Q: The target is universal stress protein G from Vibrionales: MSLNRILMPVDLAYPEVVKREVEMALKLISENGVIDMLYVDDARVHHSMVPTVSGSTFSDKHLSVFDSVQTMLEELVPRPHRGKSIIRNGIVFDEVVIQAKQSNADAIVMASAKPKFRSYLLGSNAAKVVRHAHCSVFVVR

The starting binder is a nanobody: QVQLQESGGGLVQPGGSLRLSCAASGTNSRLRFAGWYRQAPGKERELVASILGDTLKFYAESVEGRFTISRDNVKNTLYLQMNSLKPEDTAMYYCRDLLKLSWGQGTQVTVSS

Modelled complex:
Amino acid sequence: MSLNRILMPVDLAYPEVVKREVEMALKLISENGVIDMLYVDDARVHHSMVPTVSGSTFSDKHLSVFDSVQTMLEELVPRPHRGKSIIRNGIVFDEVVIQAKQSNADAIVMASAKPKFRSYLLGSNAAKVVRHAHCSVFVVR
Amino acid sequence: QVQLQESGGGLVQPGGSLRLSCAASGTNSRLRFAGWYRQAPGKERELVASILGDTLKFYAESVEGRFTISRDNVKNTLYLQMNSLKPEDTAMYYCRDLLKLSWGQGTQVTVSS
């Protein structure tokens, strides 16, 4: 099995969790494979942290989120494996499944559904991604 | 070896202000993803504020509007400006590099009459 493209949903509020996702992905990825990082802004998910961005315009917020995802990709993923930084709005599991199909991802690597991480990407999102994804899903504990 | 050194803690009256600093020593920490945590006696350590890259910041609801996180990229120093301090803000405050997963040793903030 060759994992040439891994889609990695990330929660910007918990970069230590993203680091564990990257460590797993790097153990799985093929020599020439890439990791795409996906951030999904789900307005219906309650956040325990209040985000604040410079500029305060809609375009400035979107650019700030993209910059953060891109910085995370560059800081955590070795250069030969760096794919795209992708921002979506919508329901988390839906956008993950859709993006994995659109990118022809060979696998999804994502955080556990357990509430003890206090990530709003946890809980039913991992279960629904596993149920509906077209590809293998690796859930990082 | 990366070491994080917090400073700026102390005793202040309610309504007062403090500015915490966290300097990275060593060769590899740029504090690109970094945060401030606090731990009051008998409580778990909690995230207070984080900065993710150049502009994206997060705050706990209990401190939003009163605390401001910032970073000096030239000095590789993280700051927490704490205004309108309350007795509930009394805690040991810790700096953390979120990419290297390293902690500072802490600086005490005490807010009391």
């Amino acid at each position: 099995m060759s994992l040439n493209r891994i889609l990695m949903p990330v929660d910007l509020a918990y970069p230590e969790v993203v680091k564990r996702e990257v460590e797993m992905a790097l153990k799985l990825i093929s020599e020439n494979g890439v990791i795409d990082m996906l951030y999904v802004d789900d307005a219906r998910v309650h956040h325990s942290m209040v985000p604040t961005v410079s500029g305060s315009t809609f375009s400035d917020k979107h650019l700030s989120v993209f910059d953060s995802v891109q910085t995370m990709l560059e800081e955590l993923v070795p250069r030969p494996h760096r794919g795209k930084s992708i921002i979506r709005n919508g329901i988390v599991f839906d956008e993950v499944v859709i993006q994995a199909k659109q990118s022809n991802a060979d696998a999804i690597v994502m955080a556990s559904a357990k509430p003890k991480f206090r990530s709003y990407l946890l809980g039913s999102n991992a279960a629904k991604v596993v149920r509906h994804a077209h590809c293998s899903v690796f859930v990082v504990r | 070896q990366v070491q994080l050194q917090e400073s700026g803690g102390g005793l202040v009256q309610p309504g007062g202000s403090l500015r915490l600093s966290c300097a990275a020593s060593g060769t590899n920490s740029r504090l690109r993803f970094a945060g401030w945590y606090r731990q009051a006696p008998g409580k778990e350590r909690e995230l207070v504020a984080s900065i993710l890259g150049d502009t994206l910041k997060f705050y706990a609801e209990s401190v939003e509007g009163r605390f401001t996180i910032s970073r000096d990229n030239v000095k590789n120093t993280l700051y927490l400006q704490m205004n309108s301090l309350k007795p509930e803000d009394t805690a040991m405050y810790y700096c953390r590099d979120l990419l290297k997963l390293s902690w500072g040793q802490g600086t005490q903030v005490t807010v009391s009459s």

Where do they meet?

A: Mainly on helices carrying target P15, E16, K19 and the stretch from S64 to L76, beside loop residue L12. Numbering is sequential along each chain, not an antibody scheme. All structures and binding effects here are computed predictions, not measurements.

Q: Does binder mutant F33->I/F58->H push affinity up or down?

A: F33 in CDR1 contacts target P15, T71 and M72, and F58 in CDR2 contacts target M49 and P51. Predicted affinity goes down, with no reliable pose to explain why.

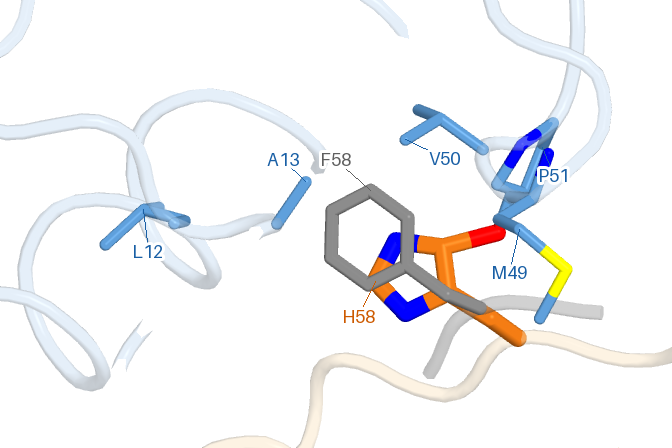
F58->H near target M49 and P51, with the old side chain gray, the new orange and target residues blue. Here and below, any dashes link polar atoms that lie close in one sampled model; the text counts only contacts that most of the models share.

Q: Does T55->N hold on as well as the start?

A: T55 in CDR2 hydrogen-bonds to target S64. The mutant is predicted to hold about as well. Asparagine bonds to target S54 instead, probably an even trade.

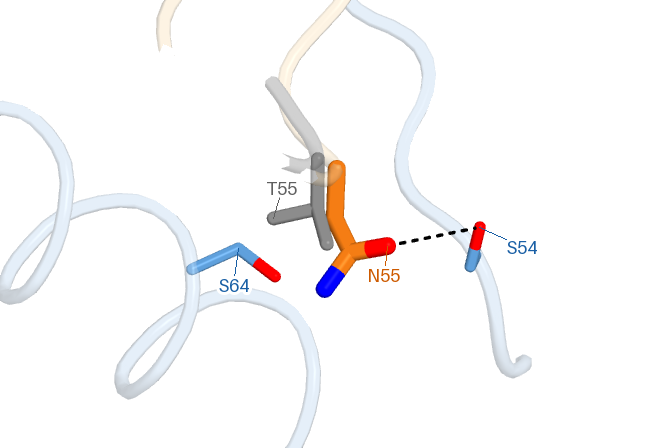
T55->N near target S54 and S64.

Q: Does F33->T/L52->I/Y59->K/L98->T hurt binding?

A: F33 and CDR3's L98 touch target P15. In CDR2, L52 meets target L12 and S68, and Y59 pairs backbones with target V50. Predicted binding suffers badly. No dependable pose emerges, and no single mutation can be blamed.

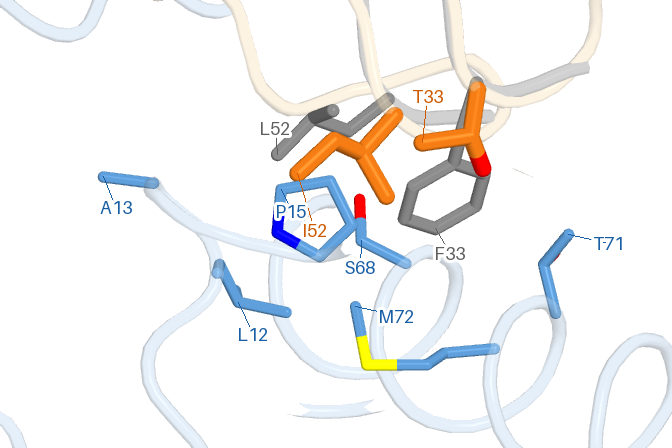
F33->T/L52->I laid onto the earlier pose, near target L12, P15 and M72.

Q: Would you estimate that L56->A/F58->H improves, impairs or maintains binding?

A: L56 in CDR2 rests on target L12, and F58 on target M49 and P51. Binding is expected to be maintained. Both new residues make only faint contact, but the pose shifts and binder R32 reaches target T71 and E75, perhaps compensating.

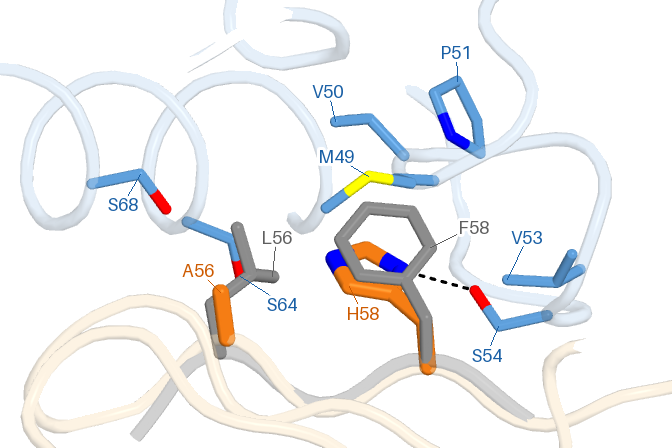
L56->A/F58->H near target V50, S64 and S68, with the old binder laid onto the new pose.

Q: Still from the start, which way does F33->I/L52->V/F58->H/L99->V move affinity?

A: The first three touch target P15, L12 and M49 respectively. L99 in CDR3 lies against target E75 and L76, its backbone bonding to K19. Predicted affinity rises, making this the best design so far.

I33 fits against target P15, M72, E75 and L76, V52 against S68, T71 and M72, and H58 adds L12 and A13. Binder R96 gains a salt bridge to target E16. Since F33->I/F58->H alone fares worse, one or both smaller valines may let that pair settle in.

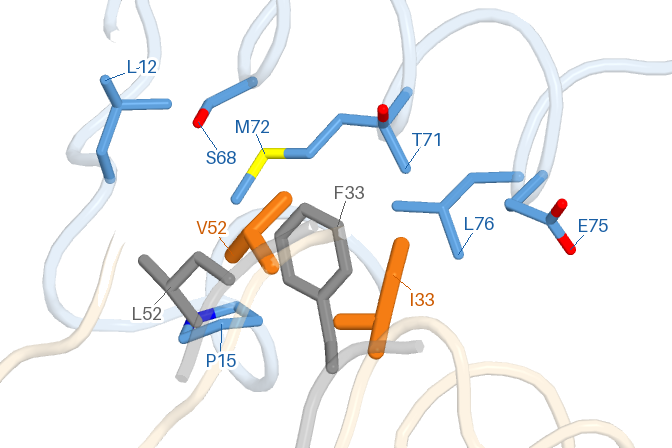
F33->I/L52->V near target P15, S68, M72 and L76.

Q: Built on that, does T55->I hold on as well?

A: T55 touches target S54 and hydrogen-bonds to S64. The modelled hold is about equal. Isoleucine leans on target S64 and pairs backbones with S54, apparently replacing the hydroxyl's contribution.

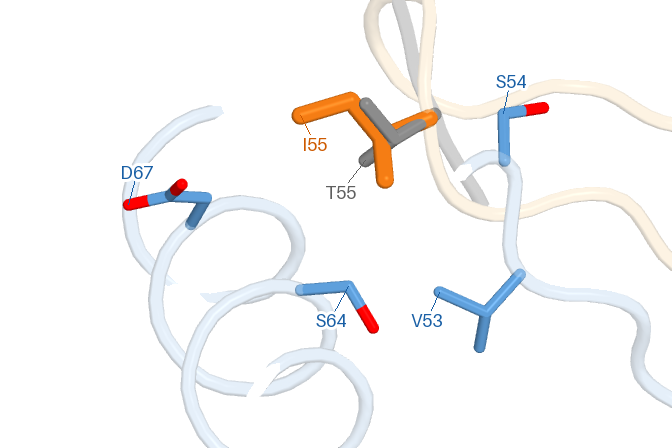
T55->I near target S54 and S64.

Q: Does H58->W hurt binding?

A: H58 contacts target L12, A13, M49 and P51. Predicted binding is essentially unchanged, so histidine stays. Tryptophan adds a hydrogen bond to target L12's backbone, but binder S50 loses one to A13, possibly cancelling the gain.

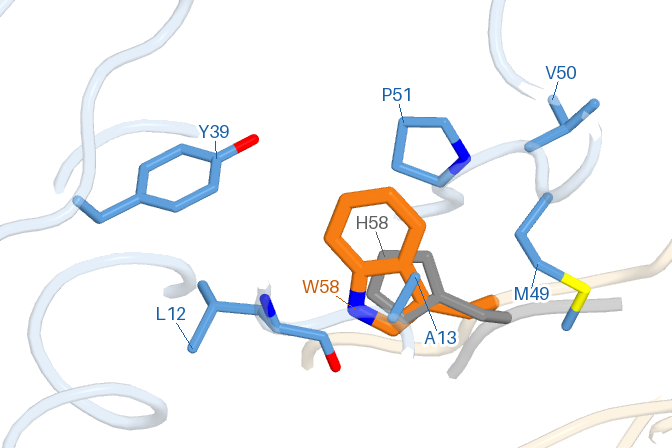
H58->W near target L12, A13, M49 and P51.

Q: What is your estimate for I33->Y?

A: I33 sits among target P15, M72, E75 and L76. Expect greatly impaired binding. There is no trustworthy pose, but tyrosine may be too bulky for this largely nonpolar spot.

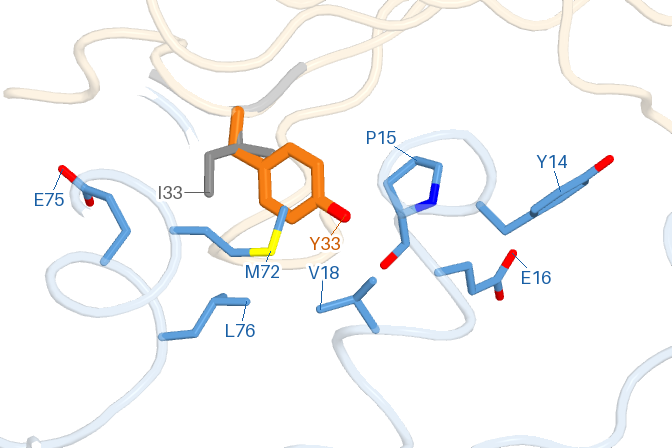
I33->Y near target P15, M72, E75 and L76.

Q: Does S50->I/V99->I send affinity up or down?

A: S50 in CDR2 hydrogen-bonds to target A13's backbone, and V99 contacts target K19 and L76. Down, by prediction. I50 touches target P15 and I99 moves from L76 to E75. Losing serine's hydrogen bond may contribute, though neither mutation is isolated.

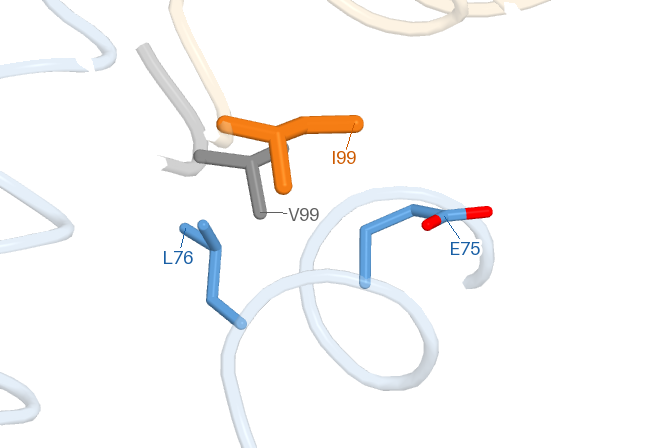
V99->I near target E75 and L76.

Q: Does R30->V keep the same hold?

A: R30 in CDR1 forms a salt bridge with target E75. The mutant is predicted to hold less well. Valine finds no steady contact, and binder L47, S50 and H58 lose contacts too, suggesting the charge pair steadies this pose.

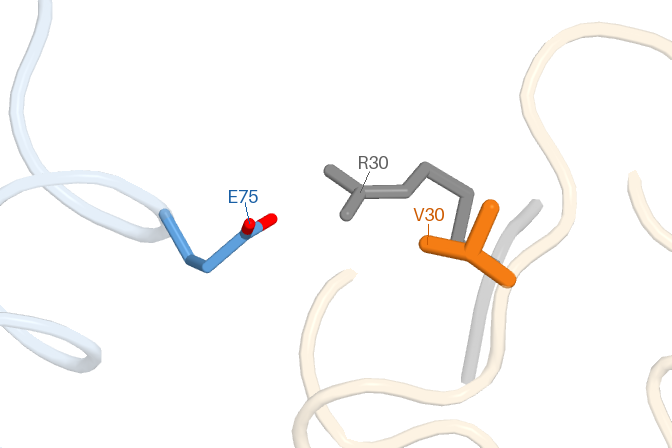
R30->V near target E75.

Q: Does T55->D/L56->A harm binding?

A: T55 meets target S54 and S64, and L56 meets target L12 and S68. The pair is predicted to help, and is carried forward. D55 hydrogen-bonds to and rests against target S64, while A56 keeps L12. Binder V52 gains target P15, although H58 loses L12 and M49. The loop may seat better on the helices, but neither mutation earns sole credit.

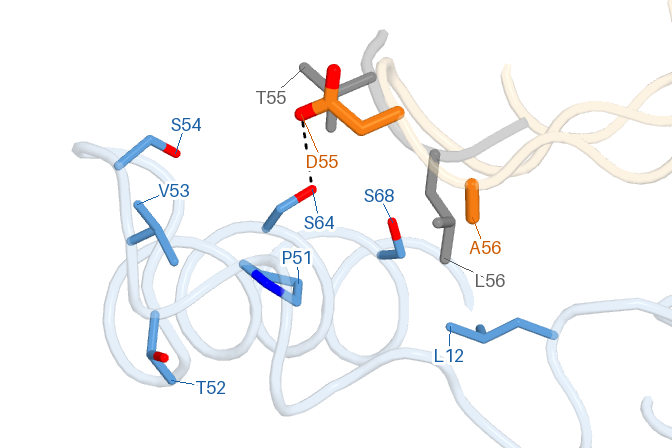
T55->D/L56->A near target L12, S64 and S68.

Q: Should L101->E improve, impair or maintain binding?

A: L101 in CDR3 lies against target K19. Modelled binding improves, giving a new best design so far. Glutamate keeps that contact and adds a salt bridge to the lysine. This probably outweighs the like charge of nearby target E23 and the loss of binder V99's backbone bond to K19.

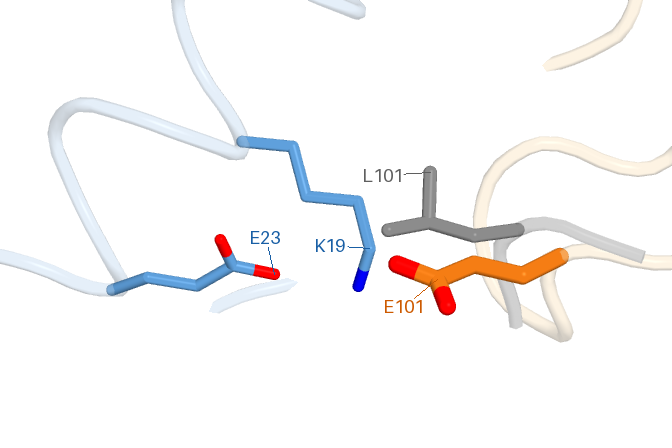
L101->E near target K19 and E23.

Q: Does A56->H raise or lower affinity?

A: A56 touches target L12. Computed affinity falls. Histidine touches L12 too, so the contacts leave this unexplained.

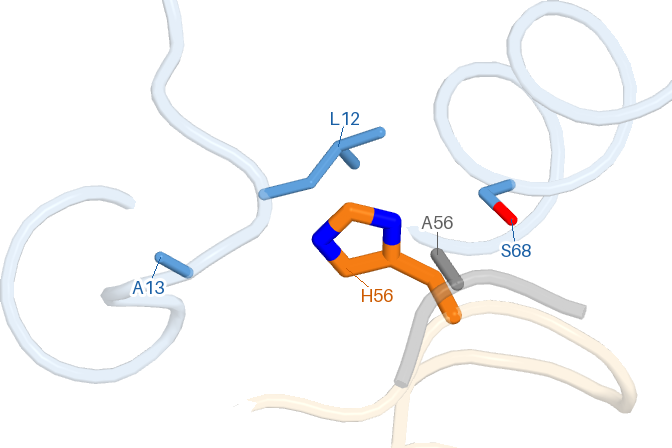
A56->H near target L12, A13 and S68.

Q: Does I33->F/D55->N/A56->L/V99->F hold on as well?

A: I33 sits between target P15 and the M72 helix, while the others meet target S64, L12 and E75 respectively. The predicted hold is far weaker, without a reliable pose. Added bulk is a plausible cause.

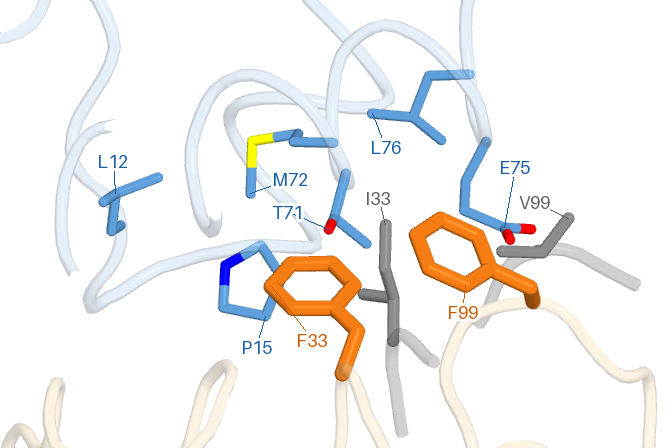
I33->F/V99->F near target P15, M72, E75 and L76.

Q: Does I33->F alone hurt?

A: I33 still contacts target P15, M72, E75 and L76. Predicted binding drops sharply, and the pose is again uncertain. The starting design accommodates phenylalanine here, so the accumulated mutations probably favor a fit with no room for the ring.

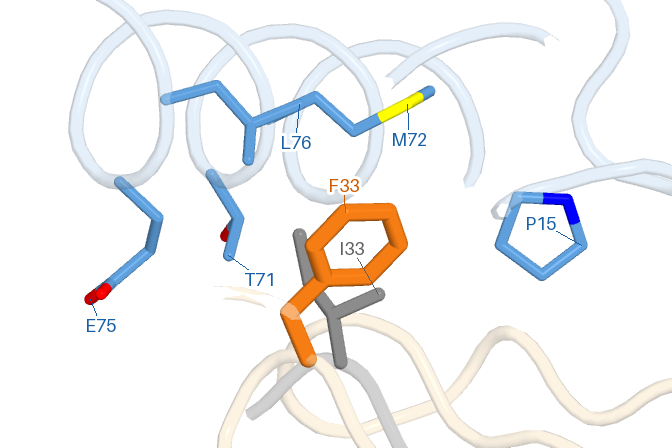
I33->F near target P15, M72, E75 and L76.

Q: How would you estimate the effect of E101->D?

A: E101 forms a salt bridge with target K19 but lies near E23. Binding is expected to improve, and aspartate is kept. It only grazes K19, while binder L98's backbone gains a hydrogen bond to that lysine. The shorter side chain may ease repulsion from E23, and the salt bridge appears dispensable.

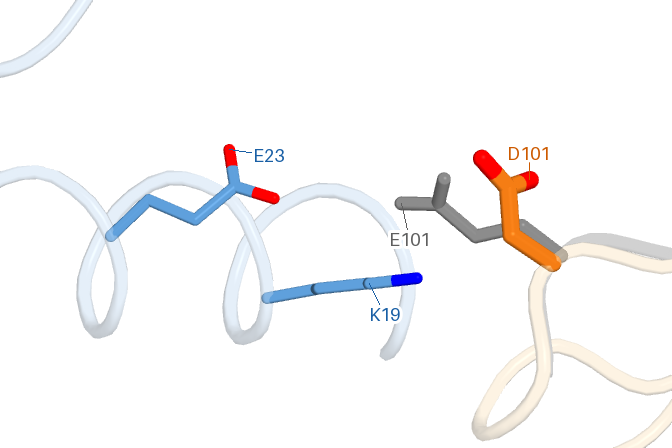
E101->D near target K19 and E23.

Q: Does R30->Y/A56->T/R96->N/L98->W push affinity up or down?

A: R30 now just brushes target E75, and A56 touches target L12. In CDR3, R96 pairs with target E16, and L98 covers P15, E16 and K19. Predicted affinity goes far down, with no dependable pose. A lost salt bridge or crowding by tryptophan could each contribute.

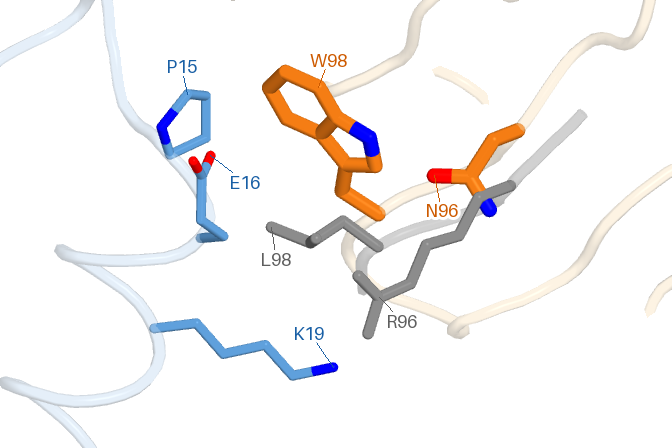
R96->N/L98->W near target P15, E16 and K19.

Q: Which design is best overall?

A: The one carrying F33->I/L52->V/T55->D/L56->A/F58->H/L99->V/L101->D, predicted to bind far better than the start, with a confidently modelled interface: QVQLQESGGGLVQPGGSLRLSCAASGTNSRLRIAGWYRQAPGKERELVASIVGDDAKHYAESVEGRFTISRDNVKNTLYLQMNSLKPEDTAMYYCRDLVKDSWGQGTQVTVSS

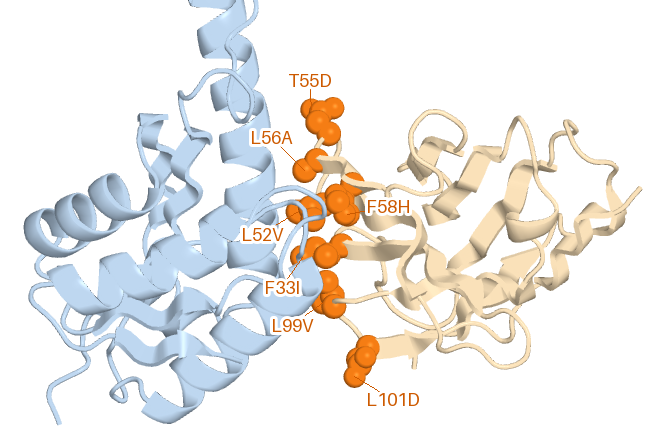
The final complex, with the target pale blue, the binder pale orange and side chains differing from the start as orange spheres.

Q: What does this target want from a binder?

A: The predictions favor a compact aliphatic center: binder I33 and V52 against target P15 and the M72 helix, flanked by L98 on target P15, E16 and K19 and V99 on E75. Polar contacts surround it, with binder R96 and framework Y37 engaging target E16, and D55 hydrogen-bonding to target S64, though position 55 tolerates other side chains.

They also favor a short acid at binder 101 near target K19, and alanine over histidine at 56 beside target L12. Binder 58 accepts histidine or tryptophan near target A13. They disfavor aromatic rings at 33 once the compact center is in place, and removing R30 while it pairs with target E75. Mutations are best judged in combination, since the same one can fare differently as its neighbors change.